# Fitting a minibinder to an NlpC/P60 domain

The starting design is a 69-residue minibinder that lays two helices against a loop-rich surface of its target, an NlpC/P60 domain-containing protein from the Patescibacteria group.

Starting binder: DLSDYKLSPEDRKEYIEMNKQFIAWAKELRQEYKDGKLSEEEFNEIFQDDLIDQYNGFLKALKERLEQQ

Target, possibly one domain of the full protein: MNDKEKLVFFAKQNLGKPYKYGAKPSEAPKTFDCSSFVQYIYKKVGIALPRTALEQAHLGKKVKPKREYLQIGDLIFIKGMVGRYNEEFPQGIGHVAMYIGDGKIIQAKYQKNKNGSDGGKVQVDSVAKIINRKNLVVIKRII

Here is the predicted structure of the unmutated complex.
């Protein structure tokens, strides 16, 4: 398997694992937040990423924010409630998802369960939910 | 609501900052919707996914930290 195929393979092995805001790297692969999930998966292909989504957004090559330019492994960064800020990203970076091909992303994100309890998990979503979102900040390609 | 918990100075500072960010961004999103810059669907998705759900995730993690003390 090439590195992009390995990213998807390792990412999918974690489907359904619980989301925890501020999950420590030592808690992977038991629980993840959005950026610790990405950090863990890239580590599996030999690439050490920094802990936070803001730090991750500084790495790699910028990709135009259109579906036709996406490649497997591309990291999609959006403004979110818990975002961190700097001069390059003054609107803040609060969430990260990874493109896995075929119009799909994988992400660890918070979600309220059907019974009203707090939840969230590593899950696959359509890229259409994020690619045209007005709070999209940047897309980066590391591999 | 965390009013029933005794927060450390650091946790209180984080909680206050998160509430300020929530209020500020909620106001901004509502204004963008009012101005026609967001469709109803776009507004609802961002408001739920990127504001409310992320804030609730933060509150859960803070509550768990406090209950372990």
């Amino acid at each position: 398997m090439n590195d992009k195929e390995k990213l998807v393979f390792f990412a999918k092995q974690n489907l359904g694992k619980p989301y925890k805001y501020g999950a420590k790297p030592s808690e992977a692969p038991k629980t993840f937040d959005c950026s610790s999930f990405v950090q863990y998966i890239y580590k599996k292909v030999g690439i050490a990423l920094p802990r936070t989504a803001l730090e991750q957004a500084h790495l790699g090559k910028k990709v135009k924010p259109k579906r036709e330019y996406l490649q497997i492994g591309d990291l999609i960064f959006i403004k979110g409630m818990v975002g961190r800020y700097n001069e390059e990203f003054p609107q803040g970076i609060g969430h990260v998802a990874m493109y896995i091909g075929d119009g799909k992303i994988i992400q660890a994100k918070y979600q309220k369960n059907k019974n009203g309890s707090d939840g969230g998990k590593v899950q696959v979503d359509s890229v259409a939910k994020i690619i045209n979102r007005k709070n999209l900040v940047v897309i980066k390609r590391i591999i | 609501d965390l009013s029933d918990y005794k927060l450390s100075p650091e946790d209180r500072k984080e909680y206050i900052e998160m509430n300020k960010q929530f209020i500020a961004w909620a106001k901004e999103l509502r204004q963008e919707y009012k101005d026609g810059k967001l469709s109803e669907e776009e507004f609802n998705e961002i408001f739920q996914d990127d504001l409310i759900d992320q804030y609730n995730g933060f509150l859960k993690a803070l509550k768990e930290r406090l209950e372990q003390q």

All structures here, and the effect of every replacement, come from computation rather than measurement.

The binder gathers around target Met81, surrounding it with Met18, Gln21, Phe22 and Trp25 from helix 1 and Leu51, Gln54 and Tyr55 from helix 2. Binder Asp49 and Asp50 face a basic patch formed by target Lys109 and Arg133. At one end, binder Leu38 and Glu42 meet target Lys134; at the other, helix 2 runs past target Tyr110, Asp118 and Tyr21. This design is the first running best.

## 1. p.Asp50Tyr

On the matter of p.Asp50Tyr, predicted binding suffers. In helix 2, Asp50 forms a salt bridge with target Arg133, a hydrogen bond to Asn135 and a backbone-to-backbone hydrogen bond with Met81. The tyrosine design cannot be placed reliably, but losing the charge and adding a bulky ring probably disrupts this network. Asp50 stays.

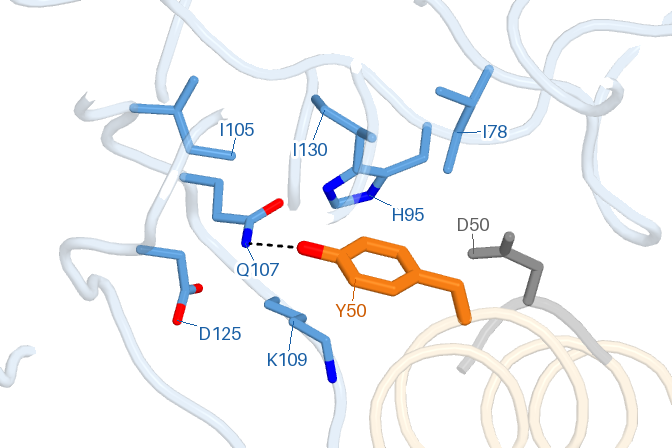
The p.Asp50Tyr site, with the old side chain in gray, the new in orange, and target residues including Ile78, His95 and Lys109 in blue. In every panel, a dashed line is a polar contact in that particular model; the text counts only contacts that most of the models share.

## 2. p.Ile46Val/p.Glu64Ala

Here is the prediction for p.Ile46Val/p.Glu64Ala: binding is down. Both positions lie in helix 2, where Ile46 rests against target Arg133 and Asn135 and Glu64 has no lasting target contact. The new pose is uncertain. Lost packing at position 46 is a plausible cause, though this design cannot separate the replacements. Neither is kept.

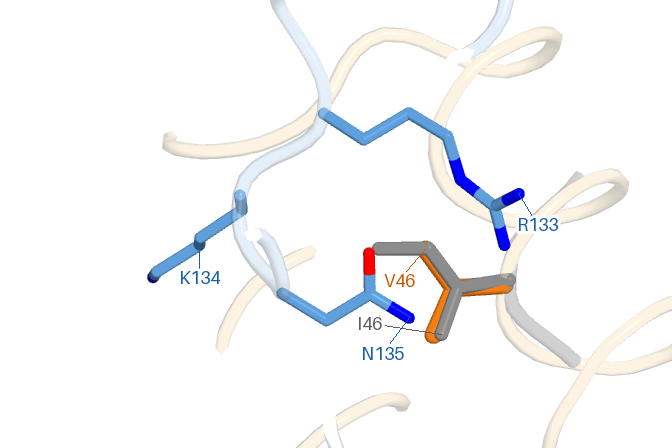
The p.Ile46Val replacement beside target Arg133, Lys134 and Asn135.

## 3. p.Lys60Asn

Following p.Lys60Asn, this binder is expected to bind about as tightly as the running best. Late in helix 2, Lys60 touches target Asp118 and hydrogen-bonds to its backbone. The shorter asparagine keeps the contact but loses the bond, which suggests that the bond contributes little. The running best keeps its lysine.

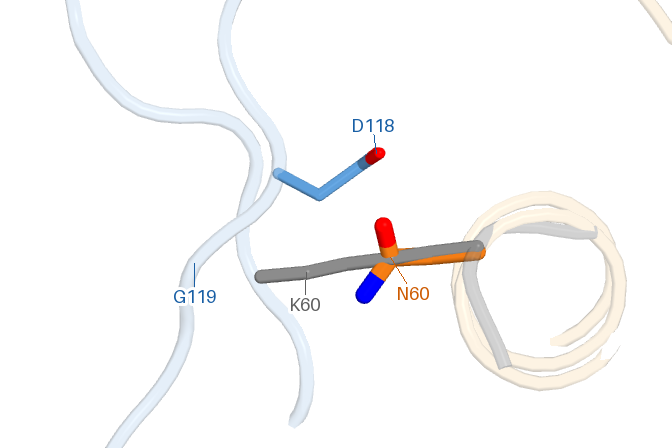
The p.Lys60Asn replacement with target Asp118 and Gly119.

## 4. p.Glu45Gln

Provided p.Glu45Gln is present, the binder's hold is predicted to tighten. Glu45, in helix 2, has no consistent partner, whereas glutamine hydrogen-bonds to the backbone of target Lys129 and lies against Arg133. The side chains are similar in size, but an amide can donate a hydrogen bond and a carboxylate cannot, which may explain the gain. This design becomes the running best.

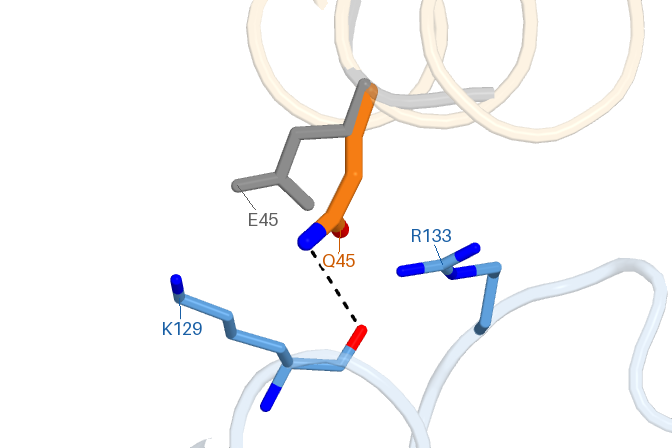
The p.Glu45Gln replacement with target Lys129 and Arg133.

## 5. p.Asp49Asn

As for p.Asp49Asn, predicted binding suffers badly. From helix 2, Asp49 forms salt bridges with target Lys109 and Arg133; with asparagine, no dependable pose emerges. This is another acid-to-amide swap, but here the acid already has partners. Since the shape hardly changes, the missing charge is the likely cause. Asp49 stays.

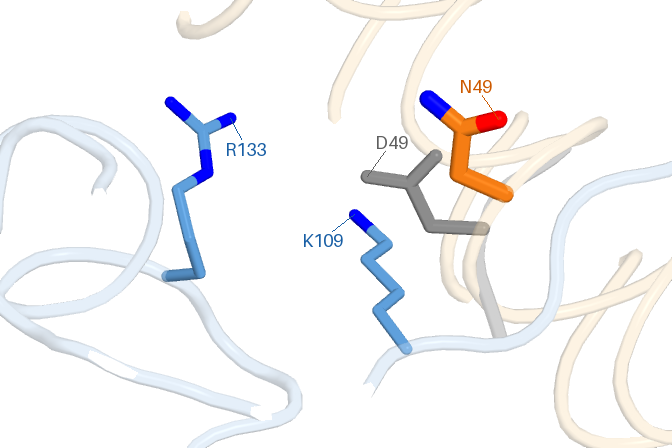
The p.Asp49Asn replacement with target Lys109 and Arg133.

## 6. p.Asn56Ile

The call for p.Asn56Ile is that computed binding is sharply down. Asn56, in helix 2, sits against target Tyr110, and the isoleucine design has no well-defined placement. A hydrophobic residue can suit an aromatic neighbour, but isoleucine branches close to the backbone and may fit this spot poorly. Asn56 is retained.

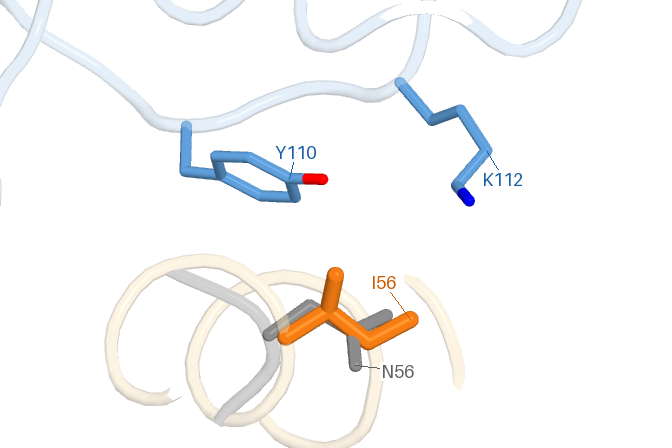
The p.Asn56Ile replacement near target Tyr110 and Lys112.

## 7. p.Gln45Asp/p.Asn56Arg

Following p.Gln45Asp/p.Asn56Arg, the binder is predicted to bind far less tightly. Its position on the target becomes unclear. Aspartate could not donate the hydrogen bond that Gln45 makes to target Lys129, and arginine would put a long, positive side chain where Asn56 meets target Tyr110. Either helix 2 replacement could be responsible, and both are dropped.

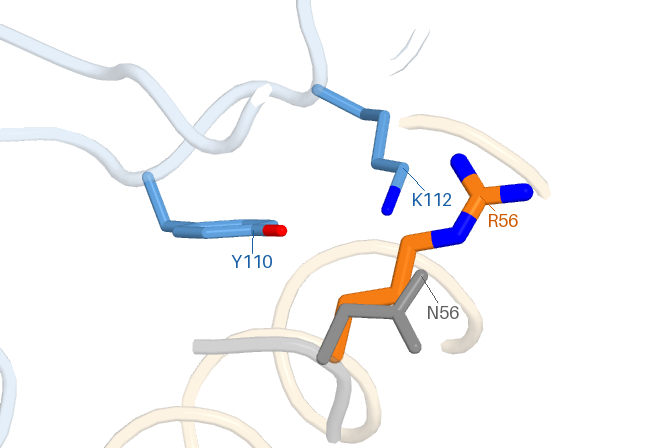
The p.Asn56Arg replacement near target Tyr110 and Lys112.

## 8. p.Lys27Ile/p.Gln54Asn

With p.Lys27Ile/p.Gln54Asn present, the modelled hold loosens greatly. Lys27, in helix 1, has no regular target contact. Gln54, in helix 2, lies along target Gly80 and Val82 and hydrogen-bonds to the backbone of Met81 and Val82. Asparagine may be too short to reach, but the new pose is unreliable and the replacements are not tested apart. Neither goes forward.

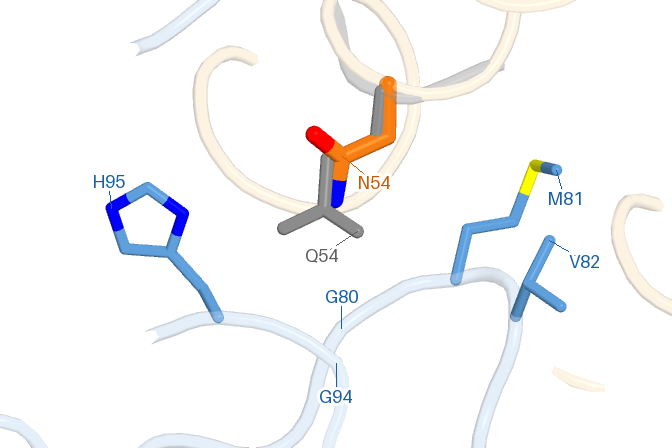
The p.Gln54Asn replacement with target Gly80, Met81, Val82, Gly94 and His95.

## 9. p.Ile46Val

On the matter of p.Ile46Val alone, predicted binding suffers severely. This isolates a replacement from design 2, now alongside Gln45, and again the binder finds no settled position. Valine is only one carbon smaller, so the fit of Ile46 against target Arg133 and Asn135 appears to be exacting. Isoleucine stays.

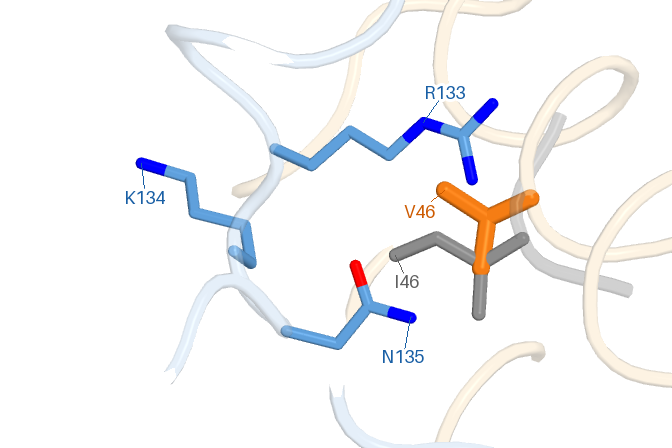
The p.Ile46Val site with target Arg133, Lys134 and Asn135.

## 10. p.Gln21Trp/p.Trp25Gln

Here is the call for p.Gln21Trp/p.Trp25Gln: predicted binding is steeply down. In helix 1, Gln21 touches target Met81, while Trp25 covers target Lys79, Gly80 and Met81. Exchanging them preserves composition but leaves no trustworthy pose. The ring may be missed at position 25, obstructive at 21, or both. The swap is discarded.

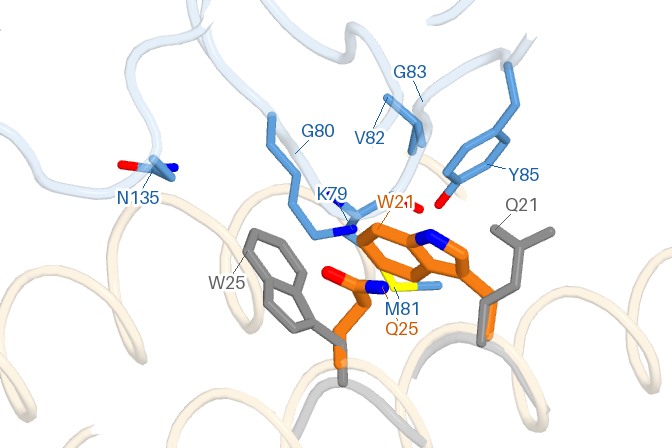
The p.Gln21Trp/p.Trp25Gln design laid onto the earlier pose, with target Lys79 through Gly83, Tyr85 and Asn135.

## 11. p.Glu42Gln

Following p.Glu42Gln, this binder is expected to bind more tightly. Early in helix 2, Glu42 leans on target Lys134. Glutamine keeps that contact and adds a hydrogen bond to the backbone of target Asn132.

Elsewhere, binder Asp53 gains a salt bridge with target Lys109 and contact with Gln111, and binder Lys60 reaches target Tyr110. Meanwhile, binder Gln45 loses its bond to target Lys129 and its packing against Arg133. The benefit may therefore reflect a wider resettling as well as the new bond. The running best now carries Gln42 and Gln45.

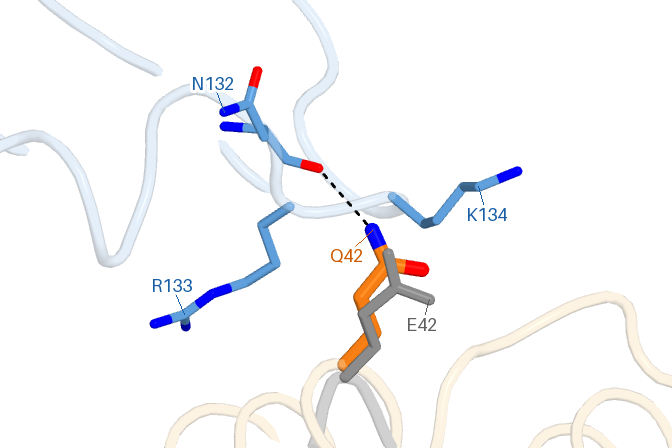
The p.Glu42Gln replacement with target Asn132, Arg133 and Lys134.

## 12. p.Leu38Tyr/p.Gln42Trp

Once p.Leu38Tyr/p.Gln42Trp is present, the hold is predicted to loosen drastically. Leu38, in the binder's connecting loop, and Gln42 both touch target Lys134. The new contacts cannot be read with confidence, but large rings might crowd this end, and tryptophan removes the amide that bonds to target Asn132. Both replacements are set aside.

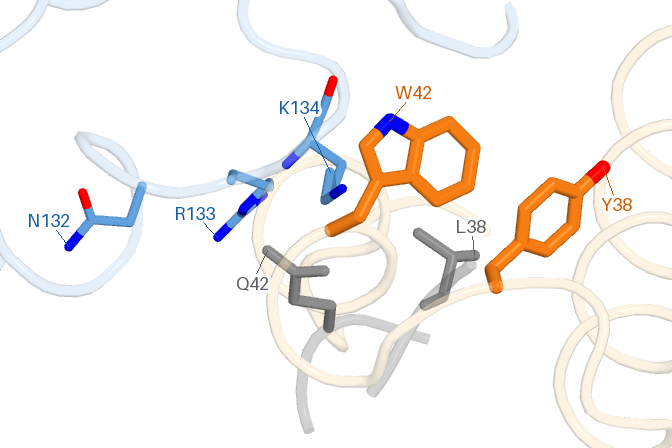
The p.Leu38Tyr/p.Gln42Trp design laid onto the earlier pose, beside target Asn132, Arg133 and Lys134.

## 13. p.Gln45Tyr/p.Tyr55Val

For p.Gln45Tyr/p.Tyr55Val, computed binding suffers heavily. In helix 2, Gln45 now only grazes target Lys129 and Arg133, while Tyr55 helps enclose target Met81. Valine could open that enclosure, or tyrosine at 45 could intrude on the target. With the pose unresolved and the replacements paired, the cause remains open. Neither is kept.

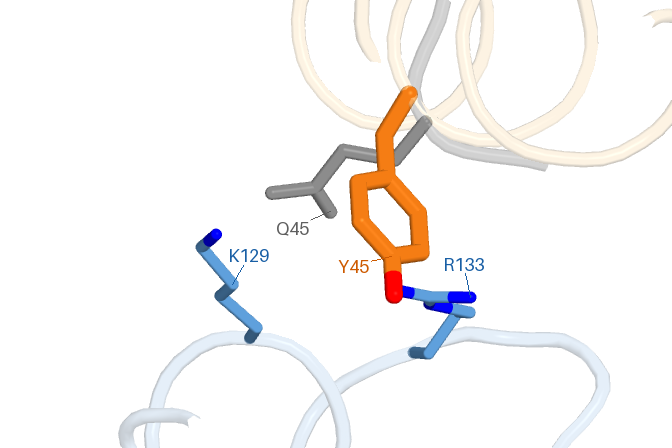
The p.Gln45Tyr replacement laid onto the earlier pose, with target Lys129 and Arg133.

## 14. p.Gln54His

The prediction for p.Gln54His is that binding is far down. Binder Gln54 fits against target Gly80, Met81 and Val82, hydrogen-bonding to the backbone of the latter two. The histidine design yields no clear arrangement. Histidine can form hydrogen bonds too, but its rigid ring probably cannot reproduce glutamine's reach and geometry. Gln54 stays.

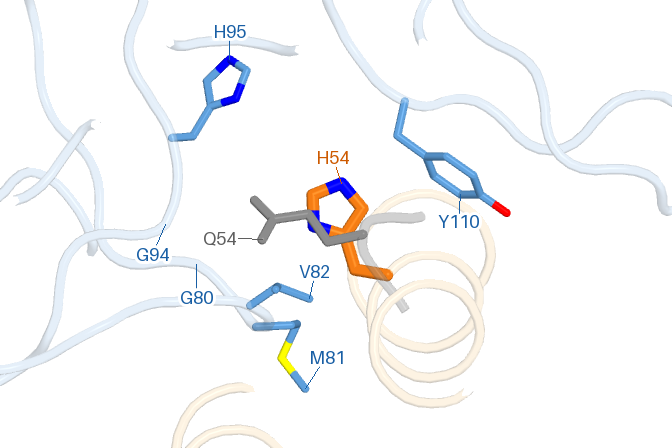
The p.Gln54His replacement among target residues including Gly80, Met81, Val82 and His95.

## 15. p.Gln42Asp

Following p.Gln42Asp, the binder is predicted to bind much less tightly. Aspartate keeps neither the bond to target Asn132 nor the contact with Lys134. Binder Asp53 also loses target Lys109 and Gln111, and binder Lys60 loses target Tyr110. Taken with the original glutamate, this suggests that position 42 benefits from both length and a neutral amide. Gln42 is retained.

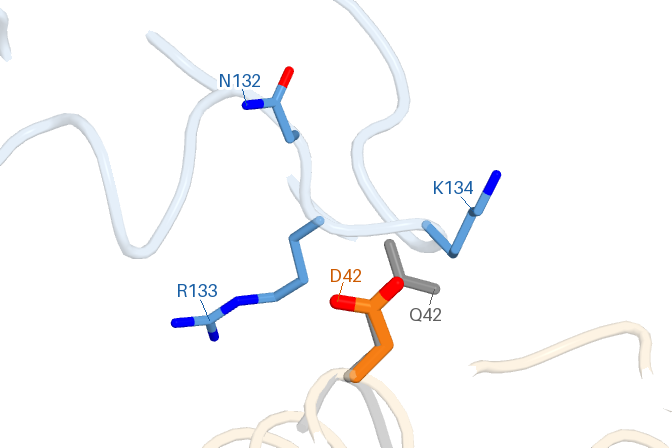
The p.Gln42Asp replacement with target Asn132, Arg133 and Lys134.

## 16. p.Ala61Phe

With p.Ala61Phe in place, the expected hold loosens greatly. Ala61, late in helix 2, sits against target Tyr21. Phenylalanine could in principle stack with that ring, yet this design has no convincing placement. The likeliest reading is that the space suits only a small side chain. Alanine stays.

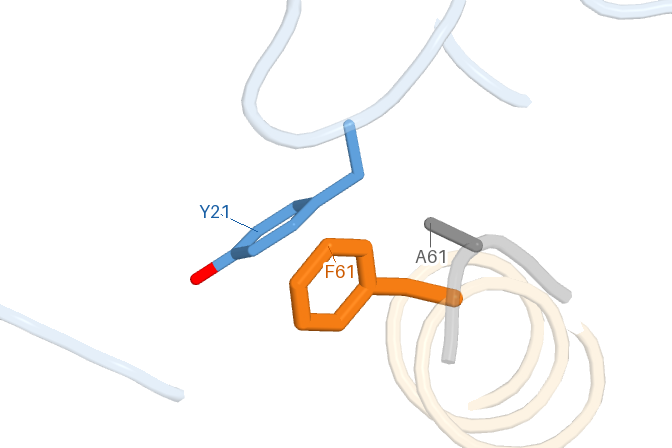
The p.Ala61Phe replacement beside target Tyr21.

## 17. p.Gln21Ile/p.Gln45Asn

On the matter of p.Gln21Ile/p.Gln45Asn, predicted binding suffers greatly. Binder Gln21 contacts target Met81, and binder Gln45 merely brushes target Lys129 and Arg133. The new pose is uncertain, and the old contacts do not explain so large a loss. Both glutamines remain.

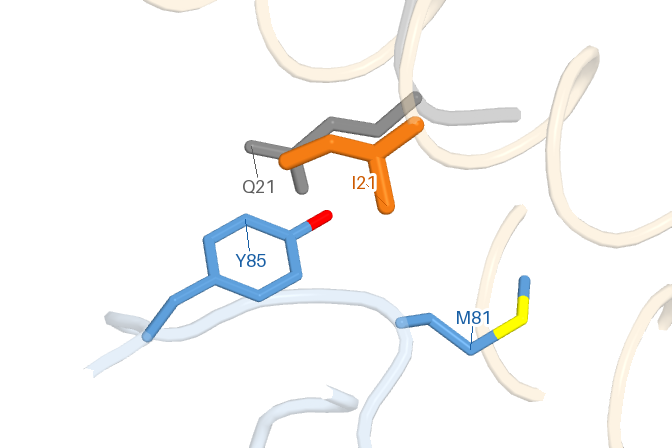
The p.Gln21Ile replacement with target Met81 and Tyr85.

## 18. p.Trp25Asp/p.Ala61Trp

Here is the call for p.Trp25Asp/p.Ala61Trp: modelled binding is sharply down. Aspartate removes the helix 1 ring covering target Lys79 through Met81, while tryptophan adds bulk facing target Tyr21, much as in design 16. No firm pose results, and either replacement might be enough to cause that. Both are dropped.

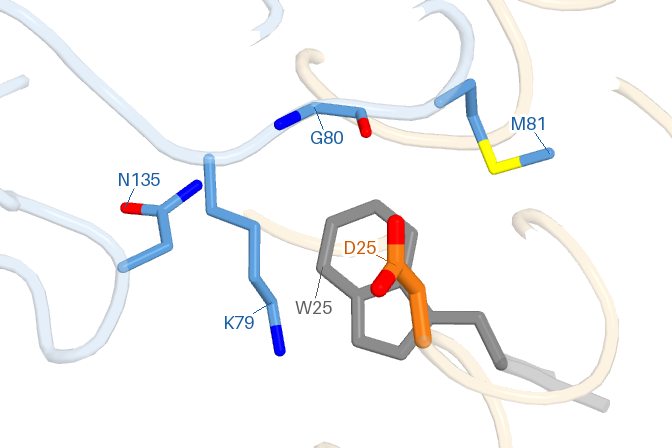
The p.Trp25Asp replacement with target Lys79, Gly80, Met81 and Asn135.

## 19. p.Gln21Arg/p.Trp25Phe

Following p.Gln21Arg/p.Trp25Phe, this binder is predicted to bind more tightly. In helix 1, Arg21 keeps the contact with target Met81 and adds a hydrogen bond to the backbone of Gly83. Phe25 covers target Lys79, Gly80 and Met81 as tryptophan does. Binder Glu28 gains a salt bridge with target Lys79, and binder Asp49 now also nestles against target Lys109.

Arginine's reach may supply the new bond while the smaller ring lets the helix settle, but neither replacement can be credited alone. Both enter the running best.

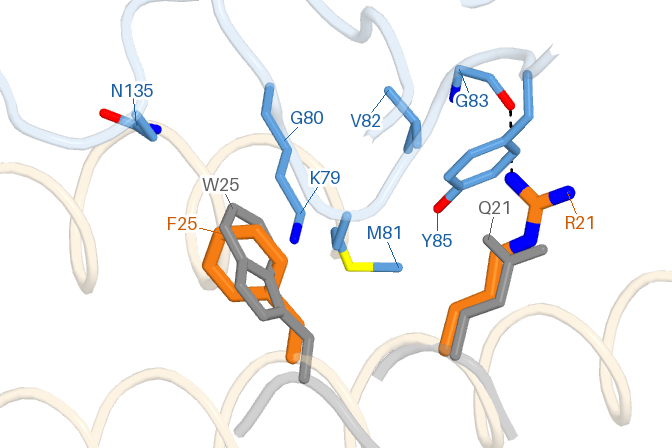
The p.Gln21Arg/p.Trp25Phe replacements with target Lys79 through Gly83, Tyr85 and Asn135.

## The overall best design

Design 19 is the overall best, with predicted binding far better than at the start. It carries p.Gln21Arg/p.Trp25Phe/p.Glu42Gln/p.Glu45Gln.

Final binder: DLSDYKLSPEDRKEYIEMNKRFIAFAKELRQEYKDGKLSEEQFNQIFQDDLIDQYNGFLKALKERLEQQ

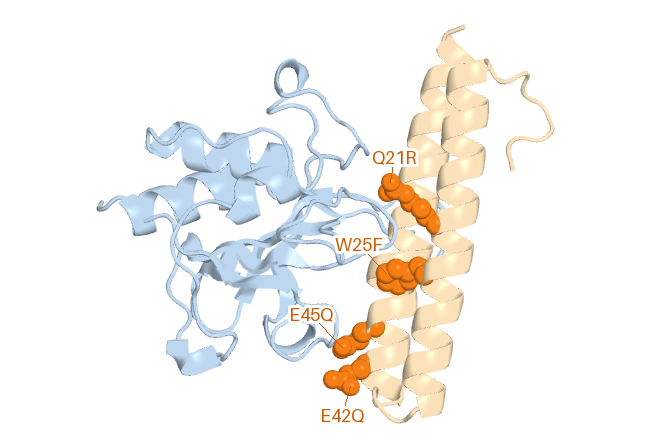
The whole final complex, with the target in pale blue, the binder in pale orange and side chains that differ from the start as orange spheres.

## What this target wants from a binder

The predictions favor a hydrophobic enclosure for target Met81, built from binder Met18, Phe22, Leu51, Tyr55 and an aromatic ring at 25, although the first three are never varied. They also favor acids facing target Lys109 and Arg133. Replacing binder Asp49 or Asp50 weakens predicted binding, and Asp53 joins the same patch, while binder Glu28 pairs with target Lys79.

Where the target offers backbone, the predictions favor long hydrogen-bond donors on the binder: glutamine at 42 and 54, and arginine at 21 in combination with Phe25. Glutamine is also preferred to glutamate at 45, though its contacts later fade. A nearby lysine or arginine on the target is thus not reason enough to choose an acid.

Close fits favor binder Ile46, Asn56 and a small Ala61, while position 60 tolerates asparagine. On this computed evidence, avoid neutralizing Asp49 or Asp50, shortening residues 42 or 46, replacing Gln54, putting isoleucine at 56 or adding bulk at 61. Removing the rings at 25 and 55 also looks risky, though that warning rests on paired replacements.